How do you fit an antibody to a surface where greasy side chains sit right beside charges of both signs? That is the problem posed by this site on the twitching motility protein PilT from Eubacteriales: covering the hydrophobic parts risks taking water away from their charged neighbours. The structures and binding effects we will look at are computed estimates, which experiments would still have to confirm.

Here is the target: MLDYISGQKGTGKTRILTETAVYTAEQSKGNIVFVEYGSKLSKFLPFSVRHINLDDYGISSAKQLYGFFAGLCAANYDLTDIFIDTTNCKGFCENSNIDDFIDILKNLSDSVGVDIHLALSDEYSEEISYTDVA

And here is the starting Fv: VH: QVQLVQSGAEVKKPGASVKVSCKGSGYTITDYYHHWVRQAPGQRLEWIGEISRYYRSTYYNQKFKGRVTLTVDISASTAYMELSSLRSEDTAVYYCARGTGLIGLESGMGVWGQGTLVTVSS VL: DVVMTQSPLSLPVTPGEPASISCRSSQSLLVFRRANLLNWYLQKPGQSPQLLIYGASNRASGVPDRFSGSGSGTDFTLKISRVEAEDVGVYYCMQDLLIPLTFGQGTKVEIK

This is the structural model for those sequences.
Amino acid sequence: MLDYISGQKGTGKTRILTETAVYTAEQSKGNIVFVEYGSKLSKFLPFSVRHINLDDYGISSAKQLYGFFAGLCAANYDLTDIFIDTTNCKGFCENSNIDDFIDILKNLSDSVGVDIHLALSDEYSEEISYTDVA
Amino acid sequence: QVQLVQSGAEVKKPGASVKVSCKGSGYTITDYYHHWVRQAPGQRLEWIGEISRYYRSTYYNQKFKGRVTLTVDISASTAYMELSSLRSEDTAVYYCARGTGLIGLESGMGVWGQGTLVTVSS
Amino acid sequence: DVVMTQSPLSLPVTPGEPASISCRSSQSLLVFRRANLLNWYLQKPGQSPQLLIYGASNRASGVPDRFSGSGSGTDFTLKISRVEAEDVGVYYCMQDLLIPLTFGQGTKVEIK
């Protein structure tokens, strides 16, 4: 399953994503991964939430992201949730590419059976909205 | 031991400003959201805003129409709330609260200051 | 703004008996099919609020197990399995999803 929240910077998306990841780790029996560009969150997440900085792996395209996450899931049967903060994303998850980005992650989620949760920027939305991608 | 200690009660005239301090001890102030909440006599709790040094961002309840400013002095481990253009309806107890920490900590406003009574009277 | 509605607003109780407080939000607080961003606070007479429950159902540190939260989406319940004299005060639910964060009206629990 893929779902996301969207809204302009300053609406609290990263807070909601982070709080949800921590809550899920407290309630879940599976492994939780939190993904960002950069290491801003690495020291603030509990040990039970694995932090991944995509800059460390040179991930700058959706194809590279798909391969990276497919490999992560193949190596970790207990992975249940991937939380992705796109605040510092490099191009391929920006507004002009967002539909392709969502489609790739949806296909990955369906293929490997991992739930993927996104926080997406939308410069024109003053309020947060939630979308469940069927 | 984690504590939030607020500055003392204040009496102000309409049109003045008030700056309430909230000194945090027993933790690193930049690791948490800090909230400000007020309670007028006999009324429900009302959220004023939050500041996150983690995201370098500040969120305000628009009800205060730009009259509120939240800041953090890292070296003093102190959060501040300044409310300007005071009105009689701003008479309330003002609380600071430590919100969500990001490292292994429960969600919500888990630690509260003792409150600061601000009285606005002509 | 998300409107939070509590019921009842006044709840006289007998020590040793259960109590239940309802909270309804004007829109769903369930996000990512994982978390209900709904918290419960107790404000004892003359004191600051204290966190009881976060994420609809998780007891905060140091909160007795007689307190429990349940519900999802728009409807939430706080239960006290066996009320004690120290449980008197005003109980507030709060949504933690959309800015501005908003509280319910409060439920005053008192010993009859």

Numbering runs sequentially along each chain. Antibody residues are marked VH or VL, and unmarked ones belong to PilT. We compare each mutant with the parent, the best design so far.

## Mutant 1: VL 32 and 34

We begin in CDR-L1 with VL Phe32→Met and VL Arg34→Ser. The phenylalanine nestles among Asp3, Tyr4, Ile5, Leu17, Thr20, His117 and Leu118. The arginine lies along Thr20, Thr24 and His117 and forms salt bridges with Asp81 and Asp115.

Predicted affinity after these mutations stands below the parent's. No reliable pose emerges, so we can only suspect the lost ring, the lost charge, or both.

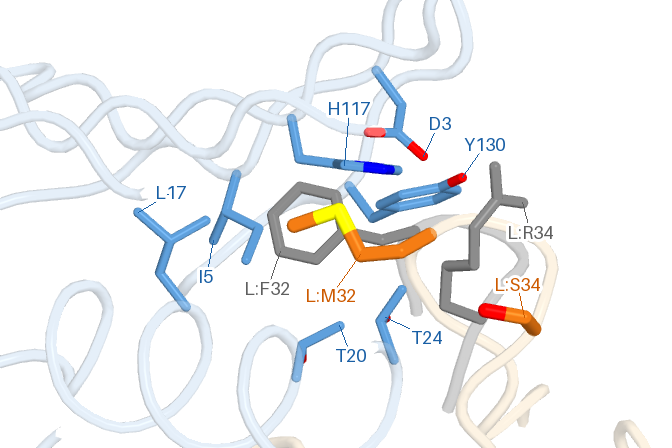
VL Phe32→Met and VL Arg34→Ser near Ile5, Leu17, Thr20 and His117, with old side chains gray, new ones orange and target residues blue. Only one of the repeated predictions is pictured each time, with dashes for its possible hydrogen bonds; a bond that most other predictions lack is treated as absent in the text.

## Mutant 2: VH 104, VL 34 and 37

Next come VH Gly104→Val, VL Arg34→Thr and VL Leu37→Ala. The glycine, in CDR-H3, has no lasting contact, the arginine holds its aspartates, and the leucine rests on Ile16.

Applied to the parent, the trio is predicted to disfavor binding. The pose is uncertain, and the missing positive charge is just one possible cause.

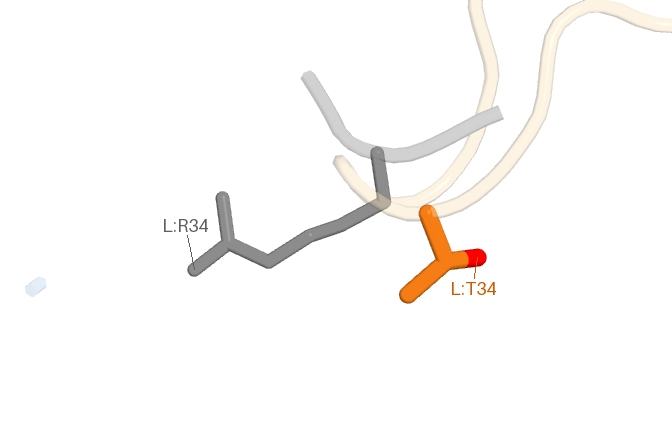
VL Arg34→Thr, with the parent overlaid on the new pose and no target residue near enough to draw.

## Mutant 3: VH 106

VH Glu106→Gly removes a CDR-H3 carboxylate that grazes Glu26.

As far as modelled binding goes, this is beneficial, and we keep it. The glycine only brushes Glu19, and VH Thr100 loses its hydrogen bond to that residue. Perhaps removing an acid near two target glutamates eases repulsion, or glycine lets the loop relax.

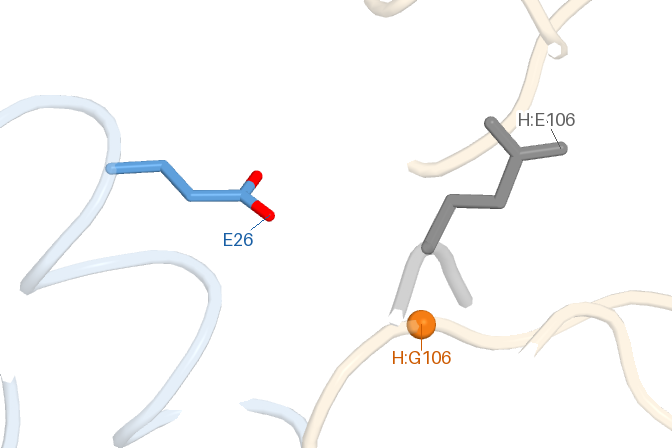
VH Glu106→Gly beside Glu26.

## Mutant 4: VH 54

In CDR-H2, VH Tyr54→Trp enlarges a ring that leans on Lys40 and Phe44 and hydrogen-bonds to the Lys40 backbone.

Computed affinity stands about level with the parent's, so tyrosine stays. Tryptophan keeps Phe44 but gives up Lys40, suggesting that extra aromatic surface at best offsets the loss.

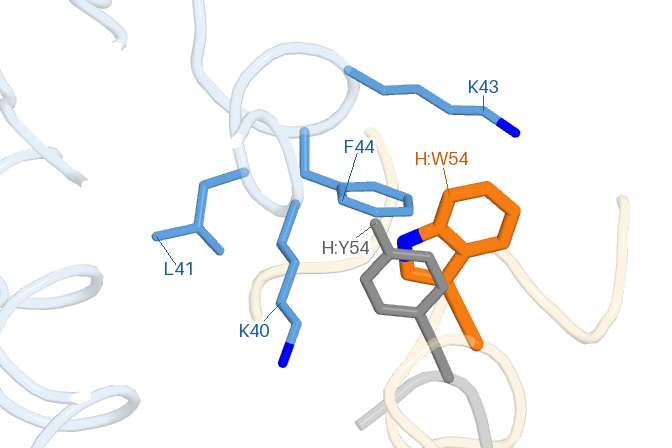
VH Tyr54→Trp with Lys40, Leu41, Lys43 and Phe44.

## Mutant 5: VL 32 and 34

VL Phe32→Ser and VL Arg34→Asn put small polar groups where the ring meets Ile5 and Leu17 and the arginine meets Asp81 and Asp115.

In the prediction, this pair strongly disfavors binding, and it yields no trustworthy pose. Serine would fill a hydrophobic hollow less well than methionine, which may explain a steeper fall than mutant 1's, though VL 34 differs too.

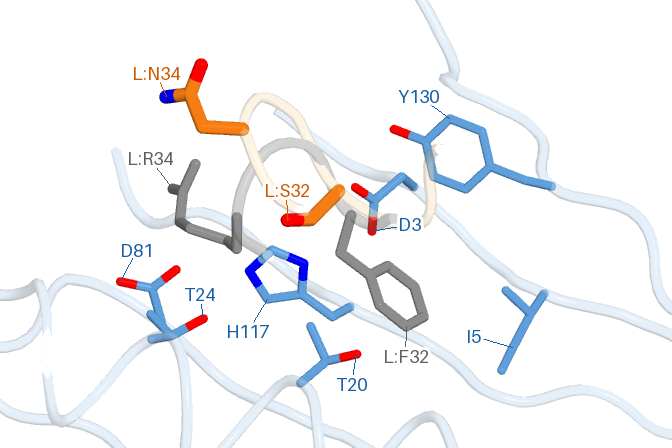
VL Phe32→Ser and VL Arg34→Asn near Ile5, Thr20, Asp81 and His117.

## Mutant 6: VL 34 and 37

Now take VL Arg34→Lys, at the aspartate pair, with VL Leu37→Met, at Ile16.

For predicted binding, the combination is essentially neutral, and the parent stays. Lysine keeps both salt bridges while letting go of His117, and methionine merely skims Ile16, Glu19 and Thr20. Apparently either cation can serve these aspartates.

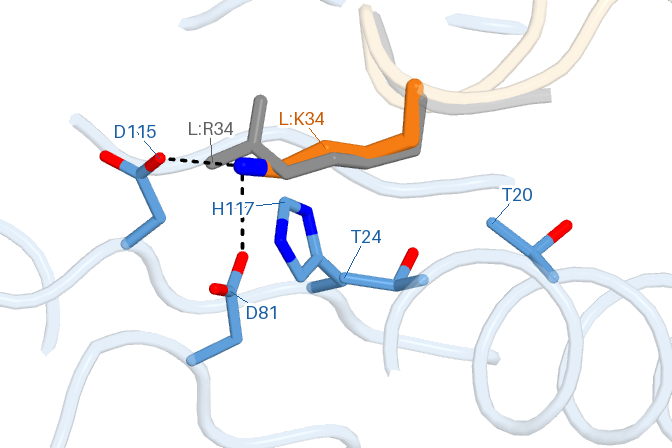
VL Arg34→Lys with Thr20, Thr24, Asp81, Asp115 and His117.

## Mutant 7: VH 57 and 104

VH Ser57→Glu and VH Gly104→Lys add opposite charges. The serine, in CDR-H2, has no stable partner, and the glycine lightly touches Glu19 and Val22.

Expected affinity rises above the parent's, and both go forward. The glutamate just reaches Lys9, while the lysine lies against Phe44. VH Leu102 leaves Phe44 for Val22 and Pro46, and VH Ile103 leaves it for Glu19. This repacking may underlie the gain, but we cannot separate the mutations.

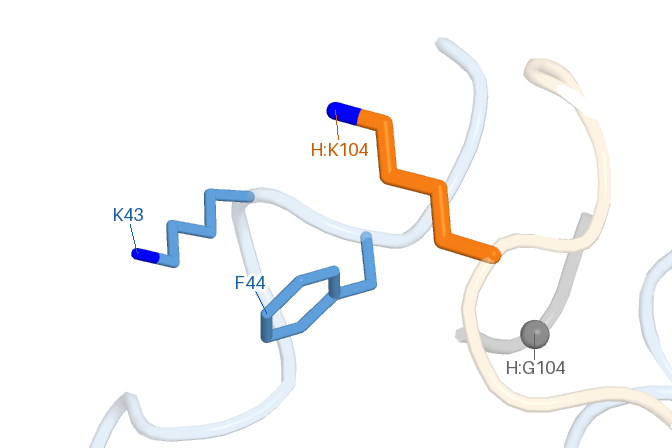
VH Gly104→Lys near Lys43 and Phe44, with the parent overlaid on the new pose.

## Mutant 8: VL 99

In CDR-L3, VL Ile99→Phe replaces a side chain that scarcely reaches Thr11 and Arg15.

Applied to the parent, it is roughly binding-neutral in the model and is not kept. The ring settles against both residues, and VL Leu97 gains a backbone hydrogen bond to Arg15. These contacts do not explain why the gain fails to come.

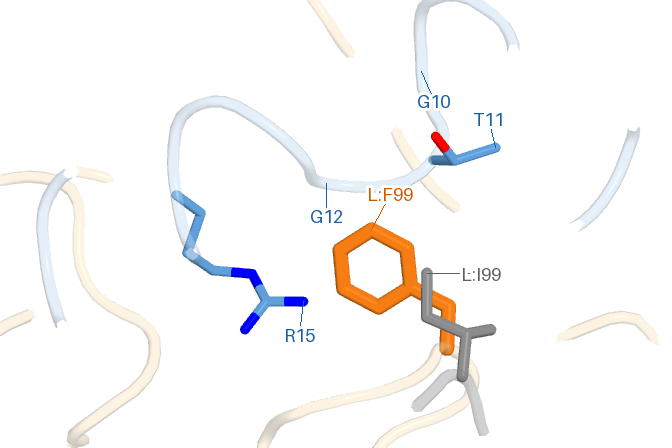
VL Ile99→Phe with Gly10, Thr11, Gly12 and Arg15.

## Mutant 9: VH 105 and VL 99

Here VL Ile99→Phe, beside Thr11 and Arg15, comes with VH Leu105→Ile, where leucine contacts Phe44.

As far as computed binding goes, the pair is beneficial and joins the parent. The new isoleucine spans Thr18 and Phe44, and the ring covers Thr11, Gly12 and Arg15. VH Glu57 gains a salt bridge to Lys40, and Arg15 trades a hydrogen bond with VH Ser107 for one with VL Leu97. Since phenylalanine alone changes little, isoleucine's branching probably matters, by itself or together with the ring.

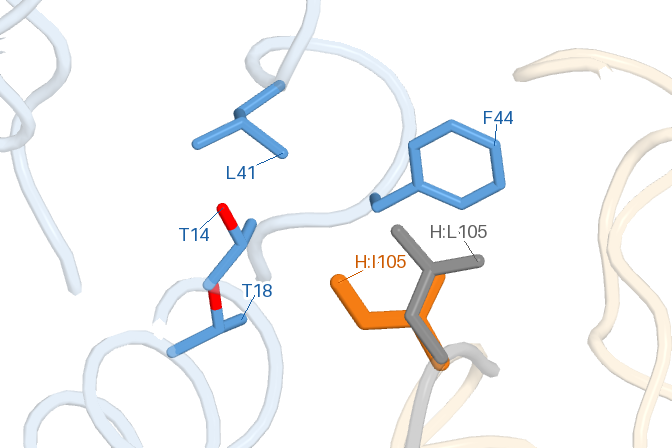
VH Leu105→Ile among Thr14, Thr18, Leu41 and Phe44.

## Mutant 10: VH 56, VL 30 and 34

Consider VH Arg56→Gly, VL Leu30→Phe and VL Arg34→Lys. Only VL Arg34 steadily engages PilT, at Thr20, His117 and the two aspartates.

Predicted affinity stands above the parent's, so we adopt all three. Lysine preserves those contacts, and the other two still make none. Lys40 actually loses its hydrogen bond with VH Tyr55 and its salt bridge with VH Glu57. The contacts leave this gain unexplained.

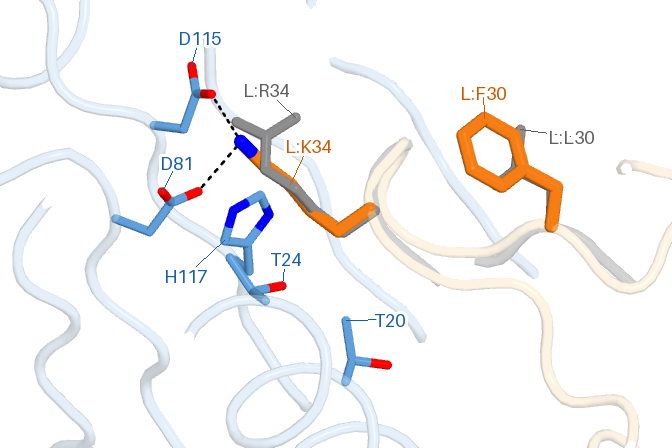
VL Arg34→Lys and VL Leu30→Phe, with Thr20, Asp81, Asp115 and His117.

## Mutant 11: VL 33 and 99

We turn to VL Arg33→Met and VL Phe99→His. The arginine lies on Met1 and pairs with Asp132, while the phenylalanine covers Thr11, Gly12 and Arg15.

Made in the parent, these mutations are expected to disfavor binding severely. Methionine retains Met1 but cannot form the salt bridge, and histidine only grazes Gly10, Thr11 and Arg15. Packing on Ile16 and Thr18 also thins. The lost ion pair is a plausible cause, though either mutation could contribute.

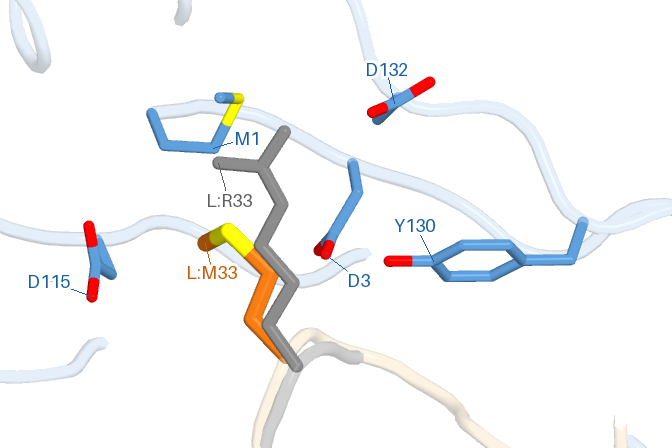
VL Arg33→Met near Met1, Asp3 and Asp132.

## Mutant 12: VH 102, VL 33 and 34

This mutant combines VH Leu102→Arg, VL Arg33→Asn and VL Lys34→Arg. In the parent, the leucine contacts Glu26 and Pro46, the arginine Met1 and Asp132, and the lysine the aspartate pair.

For modelled binding, the set is highly detrimental. VL Arg34 maintains its salt bridges, but the bridge to Asp132 disappears. VH Arg102 hardly reaches Lys43 and Phe44, and its loop neighbours lose contacts with Thr18, Tyr23 and Phe44. The unpaired aspartate and the loosened CDR-H3 are both suspects.

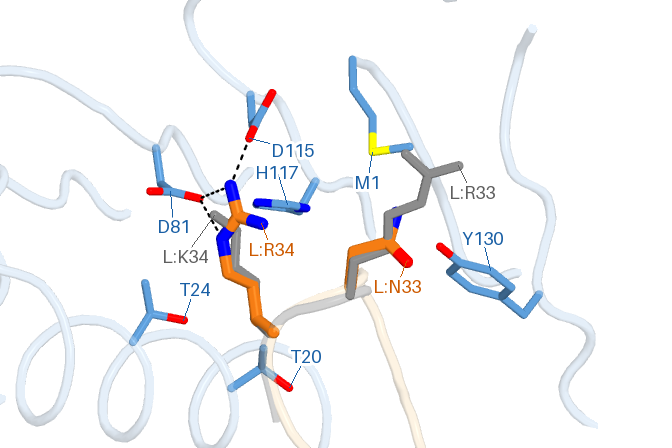
VL Lys34→Arg and VL Arg33→Asn near Met1, Asp81, Asp115 and His117.

## Mutant 13: VH 100

VH Thr100→Asn alters a CDR-H3 residue that now has no persistent target contact.

Computed affinity stands roughly level with that of the parent, which we retain. Asparagine finds no partner either, so the position seems to accept either small polar group.

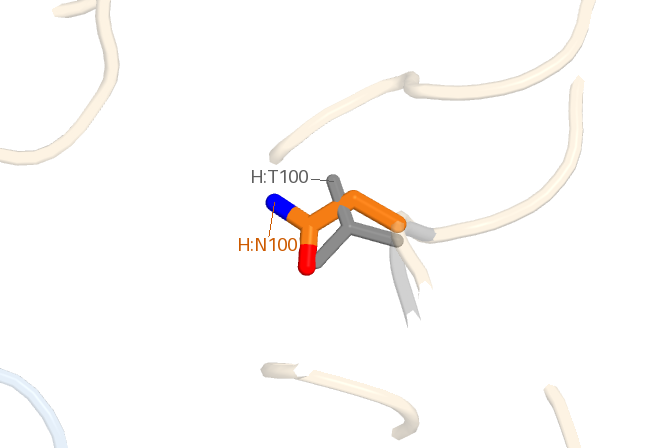
VH Thr100→Asn, with no target residue close enough to show.

## Mutant 14: VH 31 and VL 101

Now we have VH Asp31→Ile in CDR-H1 and VL Leu101→Glu in CDR-L3. The aspartate pairs with Lys43, and the leucine brushes Arg15.

Applied together, they disfavor predicted binding. Neither newcomer holds a contact, and the pose shifts. New hydrogen bonds reach Glu19, but the CDR-H2 tyrosines lose packing on Lys40, Leu41 and Lys43, and VH Lys104 approaches the like-charged Arg15. The lost salt bridge may help orient the parent, although this pair cannot establish that.

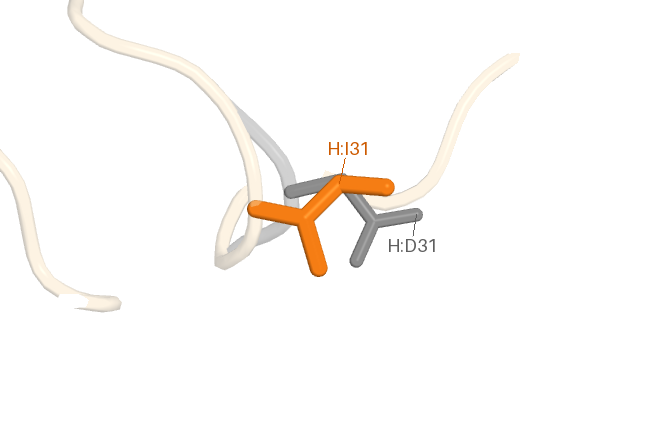
VH Asp31→Ile, with the parent overlaid on the new pose and no target residue within drawing range.

## Mutant 15: VH 99

VH Gly99→Asn adds a side chain at the base of CDR-H3, where glycine makes no regular contact.

As far as binding PilT goes, the prediction is sharply detrimental. Asparagine gains no contact, while VH Tyr54 loses Lys43 and VH Ile103 loses Tyr23. The effect looks indirect: the loop may need glycine's small size or backbone freedom.

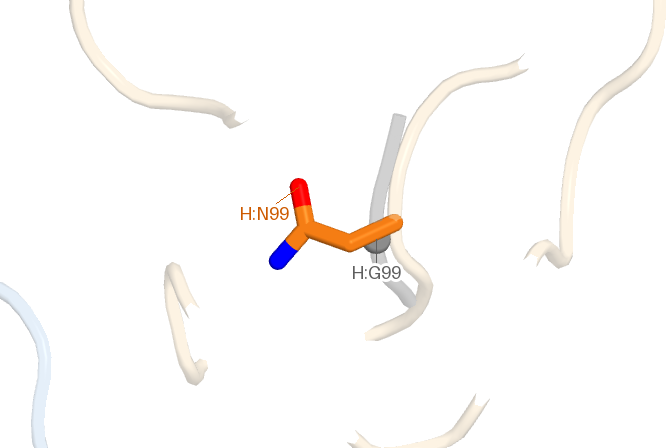
VH Gly99→Asn, with no target residue near enough to appear.

## What the site asks for

The best design is mutant 10, predicted to bind far better than the start: VH: QVQLVQSGAEVKKPGASVKVSCKGSGYTITDYYHHWVRQAPGQRLEWIGEISRYYGETYYNQKFKGRVTLTVDISASTAYMELSSLRSEDTAVYYCARGTGLIKIGSGMGVWGQGTLVTVSS VL: DVVMTQSPLSLPVTPGEPASISCRSSQSLFVFRKANLLNWYLQKPGQSPQLLIYGASNRASGVPDRFSGSGSGTDFTLKISRVEAEDVGVYYCMQDLLFPLTFGQGTKVEIK

It carries Arg56→Gly, Ser57→Glu, Gly104→Lys, Leu105→Ile and Glu106→Gly in VH, and Leu30→Phe, Arg34→Lys and Ile99→Phe in VL.

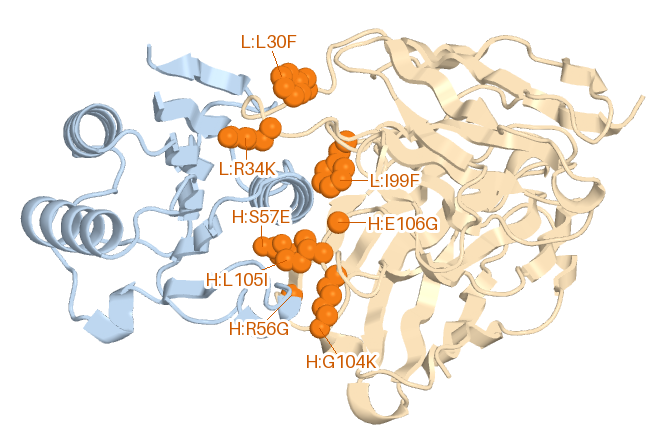
The final complex, with PilT pale blue, the antibody pale orange and side chains that differ from the start as orange spheres.

So what do the predictions favor? In CDR-L1, they favor an aromatic ring at VL 32 against Ile5 and Leu17, arginine at VL 33 for Asp132, and lysine or arginine at VL 34 for Asp81 and Asp115. In CDR-H3, they favor hydrocarbon surface across VH 102 to 105, lysine's long chain included, covering Thr18, Val22, Tyr23, Phe44 and Pro46. The favored design also lays VH Tyr54 and VH Tyr55 on Lys40 and Phe44, pairs VH Asp31 with Lys43, and holds Arg15 with VL Asp96 and VL Phe99.

They argue against an acid at VH 106, against combinations that strip CDR-L1 of its ring or charges, and against assuming that a residue without contacts, such as VH Gly99, is free to change.